This account follows a 72-residue minibinder modelled against a DUF3757 domain-containing protein from Pseudomonas; the target sequence used may be one domain of the full protein. The structures are models, and every verdict on binding is a prediction drawn from how the modelled interface scored, not a measurement.

Target sequence: MFKTITASAVLFSVLCSSVFADTAECPATASIKQQQESMGYSYTAPGPGGSVWKGENPQAQAGDLATFKFTAAAYRAKSSQGNTDVVSCDFEGTAQDAFARMTLYSFKDWKAAQGSKWQEQAPKPDEVAYCNATKQAECVFDYSALVK

Starting design: MSEILKELRAMLEELKAKGDEATEEEYEAFMDKLDELYKEKGWAPMGGVLTPKMKEKMLVFVEKLIQKVEAQ

In silico complex, binder last:
Amino acid sequence: MFKTITASAVLFSVLCSSVFADTAECPATASIKQQQESMGYSYTAPGPGGSVWKGENPQAQAGDLATFKFTAAAYRAKSSQGNTDVVSCDFEGTAQDAFARMTLYSFKDWKAAQGSKWQEQAPKPDEVAYCNATKQAECVFDYSALVK
Amino acid sequence: MSEILKELRAMLEELKAKGDEATEEEYEAFMDKLDELYKEKGWAPMGGVLTPKMKEKMLVFVEKLIQKVEAQ
């Protein structure tokens, strides 16, 4: 009766898949803070593990933040800036230049969450994955570590 | 003013001329060049990605930005 041992190996593989440690999404719109700069405004929001989402809009105005809505997320494995595994989160306001792209780098082993609206579930290293949605919870992703 | 600004302007004009024929790779290179300017200015970079919805908006945004930076 050797068939029963084979079934145990299959179950073991499934358990390994479910150990993927962390999930994340773009910051809540209400958590975004705006700081005046010499040119326009910068934006910050709390990120996973004490990290900080950051964005800059040299053409922004003080009133823009109150009008922001989440519109999209994107993931890119490669960057010309020497940083990799960037997630970007787009927020658009009602004024013409009311916009913030908030970024975090180094999401190791990024993967689109099951049931999310990510258009590419596991893109090749030189491809961009997009998530066009109106709620951050529609663009949830998994990652193993947020590494410097 | 700077070499980064000159290169960004050249890329902007190329993308405007190509319109719908511009490739995803060309837009990514454009956004990476914008991040070089952001880094030079001490601004938090945008990550070098561009969603399809944002393409037209970013061309207008960068055109205004170049003018504003040049005016300093």

The binder is helical, and it meets the target with helix 2, helix 3 and the loop between them. That loop, roughly Trp43 to Thr51, lies against the target's strands. Its backbone hydrogen-bonds to target residues Arg76, Arg101, Thr103, Tyr105 and Tyr130, while the side chain of binder Trp43 packs on target Met39, Glu56 and Pro58. On helix 2, binder Asp32 forms a salt bridge with target Arg76. On helix 3, Lys53 and Lys57 pair with target Glu92, Lys64 pairs with target Asp97, and Met54, Met58, Phe61 and Leu65 supply most of the nonpolar contact. Helix 1 faces away from the interface.

Each mutant below was compared with the working design, meaning the best one so far, and its changes were kept only if predicted binding improved.

## p.Thr51Pro

Thr51 sits at the end of the binder's loop, just before helix 3, and packed on target Tyr130. Bearing the p.Thr51Pro substitution, the binder was predicted to bind the target more strongly, and the change was carried forward. Pro51 kept the packing on Tyr130. Elsewhere, the backbone of binder Ala44 gained a hydrogen bond to target Glu56 and Leu65 reached Gln59, while the Lys53 salt bridge with Glu92 and the Phe61 contact with Pro58 disappeared. Since the local contact hardly changed, the likeliest benefit is proline's rigidity, which may help hold the loop in its bound shape.

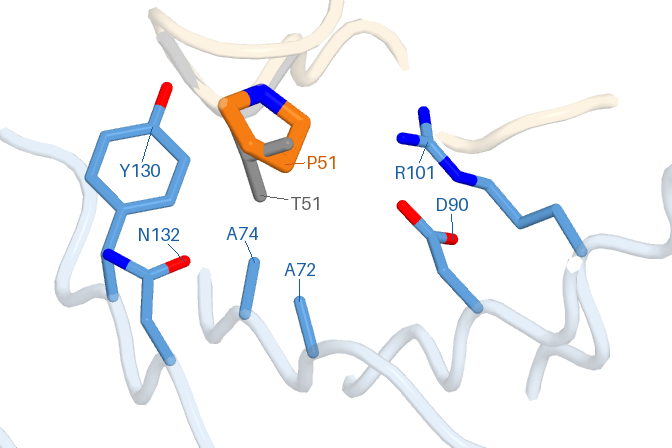
Close-up of p.Thr51Pro, with the old side chain in gray, the new one in orange and target residues Ala72, Ala74, Asp90, Arg101, Tyr130 and Asn132 in blue. Each close-up shows one of several predicted models, with close polar atoms joined by dashes; a bond that most other predictions lack is treated as absent in the text.

## p.Trp43Ser + p.Met46Thr

Both residues lie in the binder's loop. Trp43 packed on target Met39, Glu56 and Pro58; Met46 packed on Phe99 and Arg101, and its backbone hydrogen-bonded to Arg101. Grafting the pair onto the working design was predicted to loosen its grip on the target severely, so neither change was kept. The binder shifted in the model. Ser43 touched only Lys54, and Thr46 kept the backbone hydrogen bond but none of the side-chain packing. Two small polar side chains probably could not replace the nonpolar surface that was lost, though this mutant cannot say which loss mattered more.

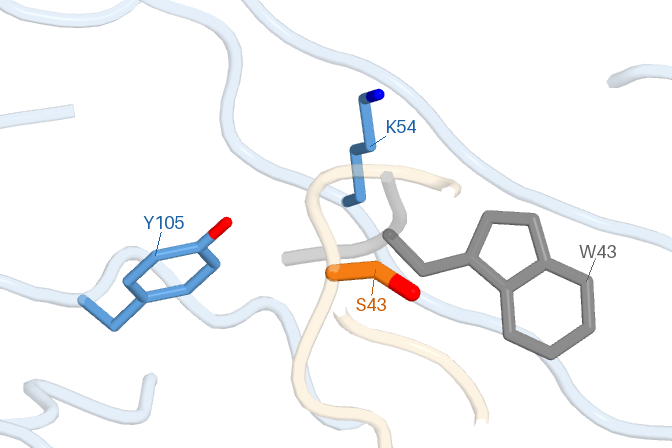
Close-up of p.Trp43Ser in the double mutant, with the old binder laid onto the new pose and target residues Lys54 and Tyr105 drawn.

## p.Trp43Ser

Here the serine was tried alone, again replacing the tryptophan that covered target Met39, Glu56 and Pro58. The p.Trp43Ser variant's predicted affinity for the target decreased greatly, and the working design kept its tryptophan. The model could not place this binder reliably, so there are no new contacts to interpret. Still, the single change was enough for a large predicted loss, which suggests that the broad aromatic surface of Trp43 matters in its own right.

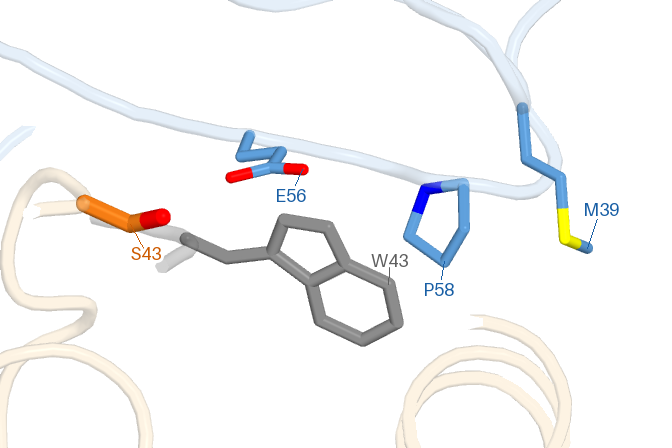
Close-up of p.Trp43Ser, with target residues Met39, Glu56 and Pro58 drawn.

## p.Trp43Asn + p.Pro51Thr

This mutant put asparagine in place of Trp43 and returned position 51, where proline packed on target Tyr130, to the original threonine. For binding to the target, the pair was predicted to be very harmful, and it was dropped. Asn43 did hydrogen-bond to target Glu56 and pack on it, but the contacts with Met39 and Pro58 were gone. Thr51 still packed on Tyr130, and Lys53 regained its salt bridge with Glu92. One hydrogen bond and a recovered salt bridge apparently did not make up for the missing aromatic surface, though the loss of proline may have contributed.

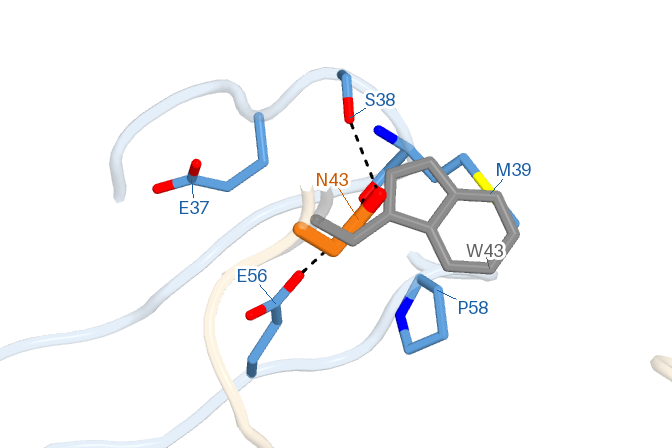
Close-up of p.Trp43Asn, with the old binder laid onto the new pose and target residues Glu37, Ser38, Met39, Glu56 and Pro58 drawn.

## p.Met58Leu

Met58, on helix 3 of the binder, packed on target Phe99. The change to leucine swaps one nonpolar side chain for a shorter, branched one. p.Met58Leu was expected to weaken binding, and methionine stayed. Leu58 made no lasting contact with the target, and the loop lost Val49 packing on Ala74, Pro51 packing on Tyr130 and the Leu50 backbone hydrogen bond to Tyr130. Leucine is as greasy as methionine here, so reach is the more likely shortfall.

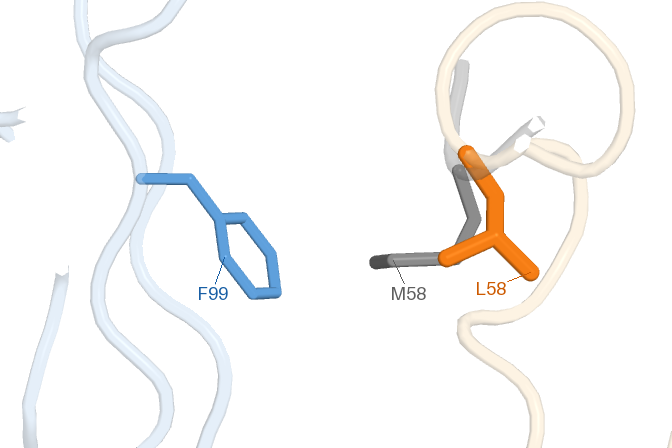
Close-up of p.Met58Leu, with target residue Phe99 drawn.

## p.Asp32Met + p.Leu65Lys

Asp32, on helix 2, held a salt bridge with target Arg76 and packed on Ser80. Leu65, on helix 3, packed on target Pro58 and Gln59. With both changes, the interface with the target was predicted to be much less stable, and the working design was left alone. No reliable placement came out of the model, so the new side chains cannot be read. One change removes a charge that matched Arg76 and the other puts a charge where a nonpolar residue had packed; either could plausibly hurt, and their effects cannot be separated.

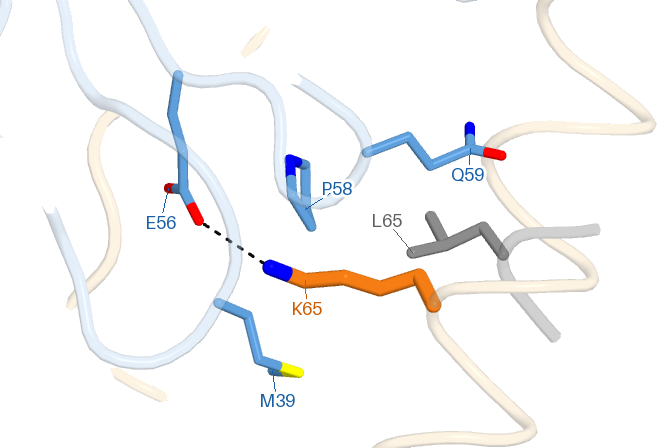
Close-up of p.Leu65Lys in the double mutant, with target residues Met39, Glu56, Pro58 and Gln59 drawn.

## p.Lys64Leu

Lys64, on helix 3, formed a salt bridge with target Asp97. Bearing the p.Lys64Leu substitution, the binder was predicted to bind the target far less strongly, and lysine was retained. Leu64 made only slight contact with Gln59. The simplest reading is that leucine cannot answer the negative charge of Asp97.

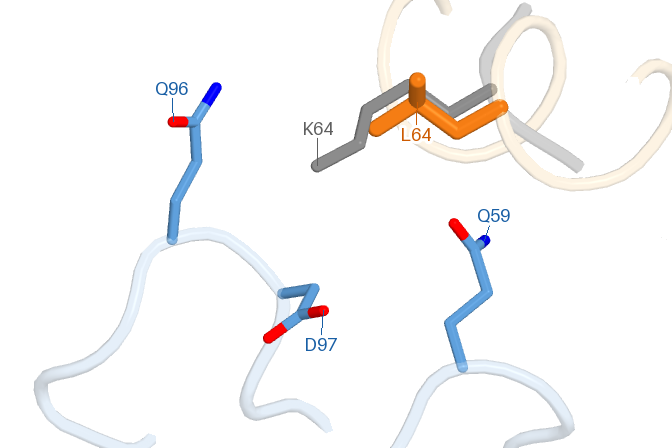
Close-up of p.Lys64Leu, with target residues Gln59, Gln96 and Asp97 drawn.

## p.Lys53Val

Lys53 sits near the start of helix 3. In the working design it no longer held its salt bridge with target Glu92 and only brushed Thr71 and Asn132. Grafting p.Lys53Val onto that design was predicted to loosen its grip on the target, so the change was not kept. Val53 lay lightly against Glu92 and Asn132. The contacts differ too little to explain the result; losing a positive charge near Glu92 is one possibility.

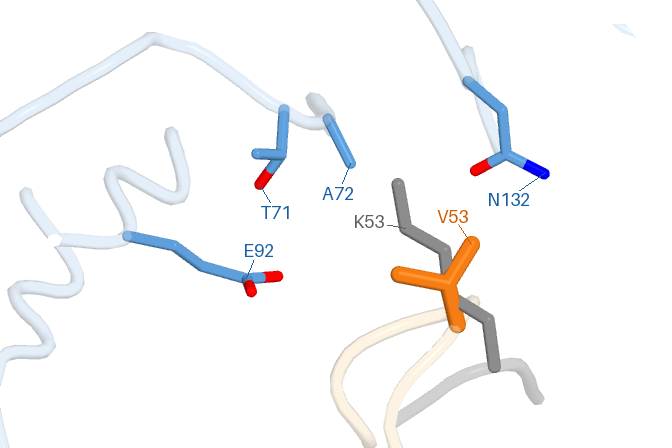
Close-up of p.Lys53Val, with target residues Thr71, Ala72, Glu92 and Asn132 drawn.

## p.Glu28Asn

Glu28, on helix 2, made light contact with target Arg76, Asp126, Val128 and Tyr130. The p.Glu28Asn variant's predicted affinity for the target was maintained, about level with the working design, which kept its glutamate. Asn28 grazed only Val128. Other contacts were traded: Pro51 moved its packing from Tyr130 to Arg101, and Phe61 gained Asp97. The weak original contacts suggest that Glu28 was contributing little.

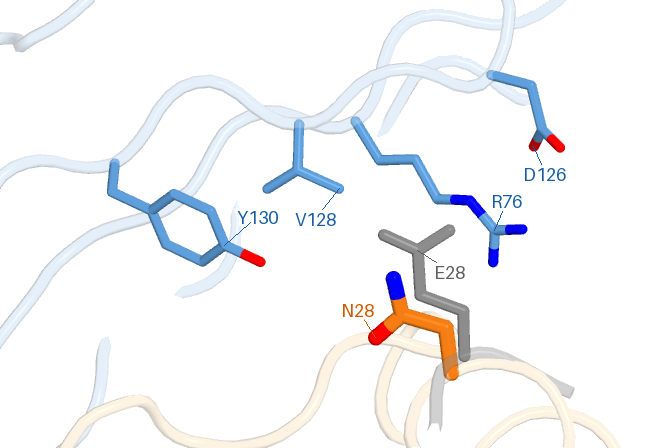
Close-up of p.Glu28Asn, with target residues Arg76, Asp126, Val128 and Tyr130 drawn.

## p.Lys53Tyr

Position 53 was changed again, this time from lysine, still resting lightly on target Thr71 and Asn132, to a large aromatic residue. For binding to the target, p.Lys53Tyr was predicted to be harmful, and it was not carried forward. Tyr53 spread light contact over Thr71, Ala72, Glu92 and Asn132, so lack of reach is not the explanation. Like valine, tyrosine lacks lysine's positive charge, which may be what this spot near Glu92 rewards.

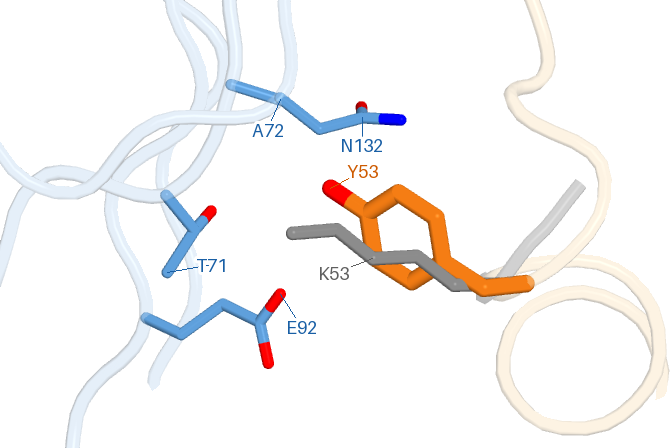
Close-up of p.Lys53Tyr, with target residues Thr71, Ala72, Glu92 and Asn132 drawn.

## p.Met46Glu

Met46, in the loop, packed on target Phe99 and Arg101, with a backbone hydrogen bond to Arg101. p.Met46Glu was expected to weaken binding, and methionine stayed. Glu46 still packed on Arg101 but lost both Phe99 and the backbone hydrogen bond, even as Phe61 picked up contacts with Asp97 and Phe99. A charged side chain is probably a poor partner for Phe99, and being close to Arg101 did not compensate.

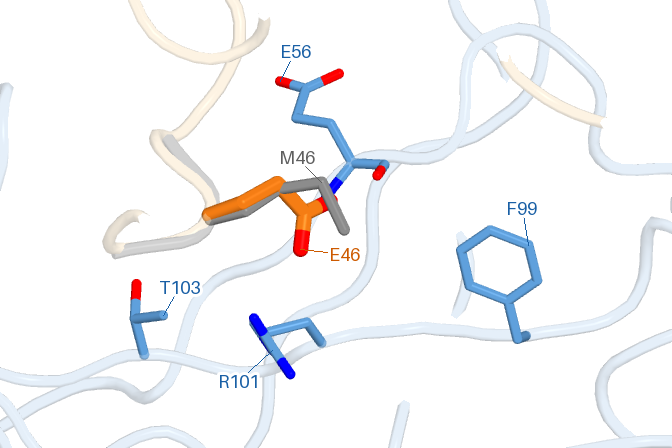
Close-up of p.Met46Glu, with target residues Glu56, Phe99, Arg101 and Thr103 drawn.

## p.Glu28Met + p.Phe61Tyr

Glu28 touched target Arg76, Asp126, Val128 and Tyr130 only lightly. Phe61, on helix 3, packed on Asn57 and Gln59, and its backbone hydrogen-bonded to Gln59. With both changes, the interface with the target was predicted to be more stable, and the pair joined the working design. Met28 packed firmly on Arg76 and Val128. Tyr61 kept the earlier contacts, added packing on Asp97 and Phe99, and hydrogen-bonded to Asn57. More nonpolar surface at 28 and an added hydroxyl at 61 both fit the gain, but the two were never tested apart.

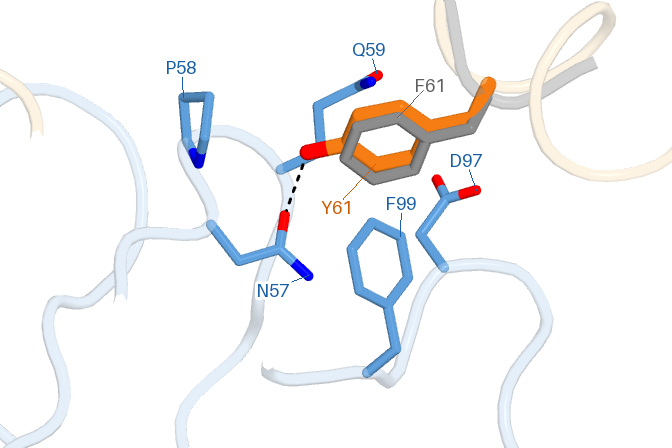
Close-up of p.Phe61Tyr in the double mutant, with target residues Asn57, Pro58, Gln59, Asp97 and Phe99 drawn.

## p.Leu65Phe

Leu65, on helix 3, packed on target Pro58 and Gln59. Bearing the p.Leu65Phe substitution, the binder was predicted to bind the target less strongly, and leucine was kept. Phe65 packed on Met39 and Pro58 but gave up Gln59. Nearby, Tyr38 lost Pro58, Ala44 lost Gly55 and Tyr61 lost Asp97, although Pro45 gained contacts with Tyr105. The bulkier ring may have disturbed its neighbors.

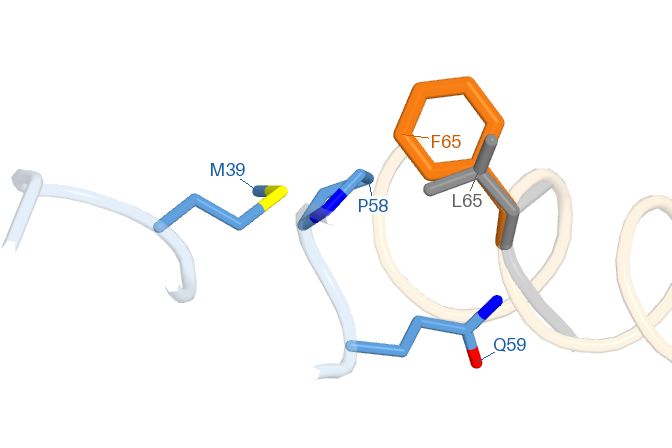
Close-up of p.Leu65Phe, with target residues Met39, Pro58 and Gln59 drawn.

## p.Ala44Ile

Ala44, next to Trp43 in the loop, packed on target Lys54 and Gly55, and its backbone hydrogen-bonded to Glu56. Grafting p.Ala44Ile onto the working design was predicted to improve its grip on the target, and isoleucine was carried forward. Ile44 kept all of those contacts and also packed on Glu56; the only loss was Gln72 packing on Met39. A larger nonpolar side chain probably covers more of this strand surface.

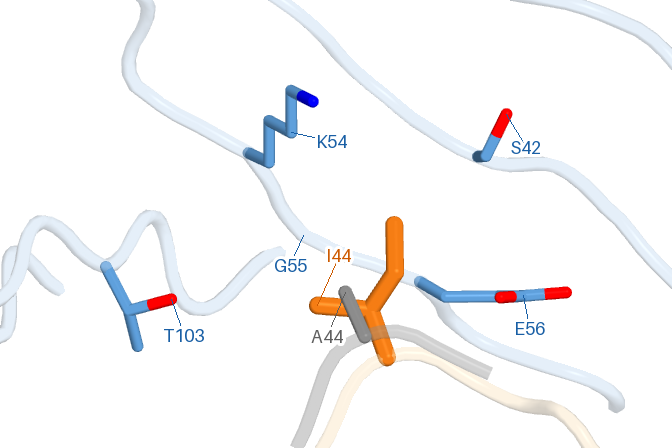
Close-up of p.Ala44Ile, with target residues Ser42, Lys54, Gly55, Glu56 and Thr103 drawn.

## p.Lys39Ala + p.Lys41Gln

Both lysines lie toward the end of helix 2, and neither held a lasting contact with the target. The double variant's predicted affinity for the target was maintained, and the working design kept its lysines. Ala39 and Gln41 made no steady contact either, which fits the lack of effect.

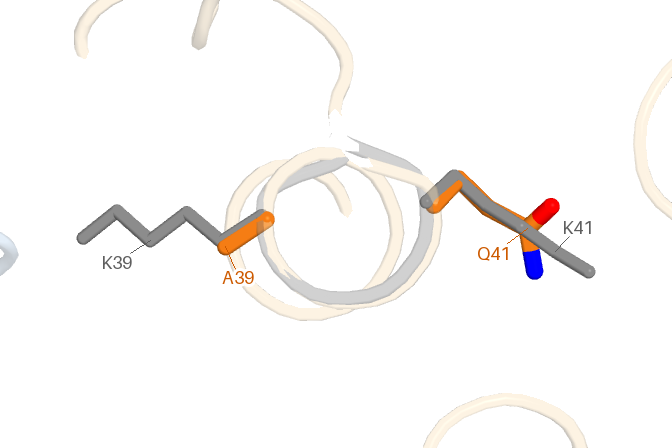
Close-up of p.Lys39Ala + p.Lys41Gln, with no target residue close enough to be drawn.

## p.Val60Lys

Val60, on helix 3, only skimmed target Gln96. For binding to the target, p.Val60Lys was predicted to be inconsequential, and valine stayed. Lys60 held no steady contact, so little was there to lose.

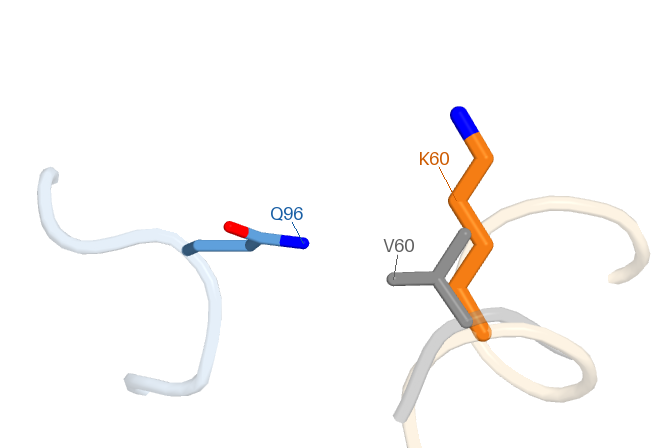
Close-up of p.Val60Lys, with target residue Gln96 drawn.

## p.Met11Lys

Met11 is on helix 1, away from the target, and touched nothing there. p.Met11Lys was expected to leave binding as is, and it was not adopted. Lys11 made no contact either, as its position would suggest.

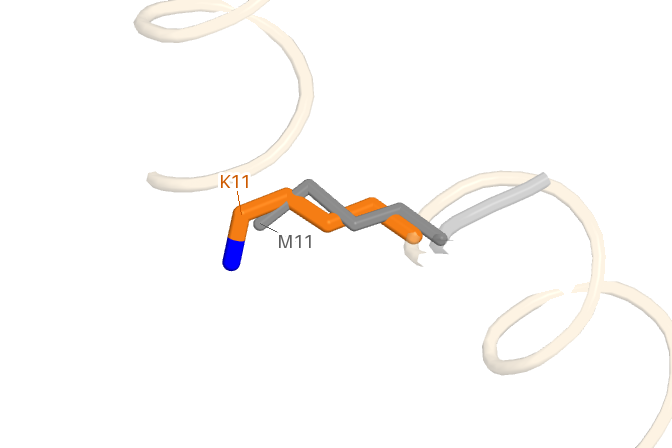
Close-up of p.Met11Lys, with no target residue close enough to be drawn.

## The final design

The best design overall carries p.Glu28Met, p.Ala44Ile, p.Thr51Pro and p.Phe61Tyr. It is predicted to bind far more strongly than the starting design, through a confidently modelled interface.

Final design: MSEILKELRAMLEELKAKGDEATEEEYMAFMDKLDELYKEKGWIPMGGVLPPKMKEKMLVYVEKLIQKVEAQ

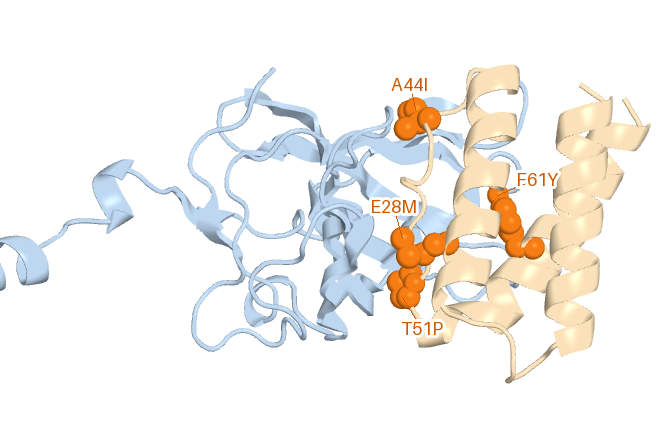
The whole final complex, with the target in pale blue, the binder in pale orange and the side chains that differ from the start as orange spheres.

## What this target wants from a binder

The predictions favor a nonpolar loop flanked by well-placed charges. Position 43 carries the most evidence: it wants tryptophan over target Met39, Glu56 and Pro58, and small or polar replacements should be avoided. Next to it, position 44 favors a larger nonpolar residue such as isoleucine. Position 46 favors methionine against Phe99 and Arg101; glutamate was predicted to be worse, while threonine was tried only alongside the loss of Trp43. Proline suits position 51.

On helix 3, methionine at 58 looks better than leucine for reaching Phe99. Position 65 favors leucine: phenylalanine was predicted to be worse, and lysine failed only in company with a change at Asp32. Lysine at 64 should be kept opposite Asp97, and lysine at 53 outdid both valine and tyrosine, for reasons the contacts leave unclear. Tyrosine at 61 and methionine at 28 are favored as a pair, with credit unassigned; asparagine at 28 made no difference. Asp32 pairs with Arg76 and is worth keeping, though it was never tested alone.

Positions 11, 39, 41 and 60 hardly meet the target, and the changes tried there did not alter predicted binding. They may be better used for other properties of the binder than for affinity.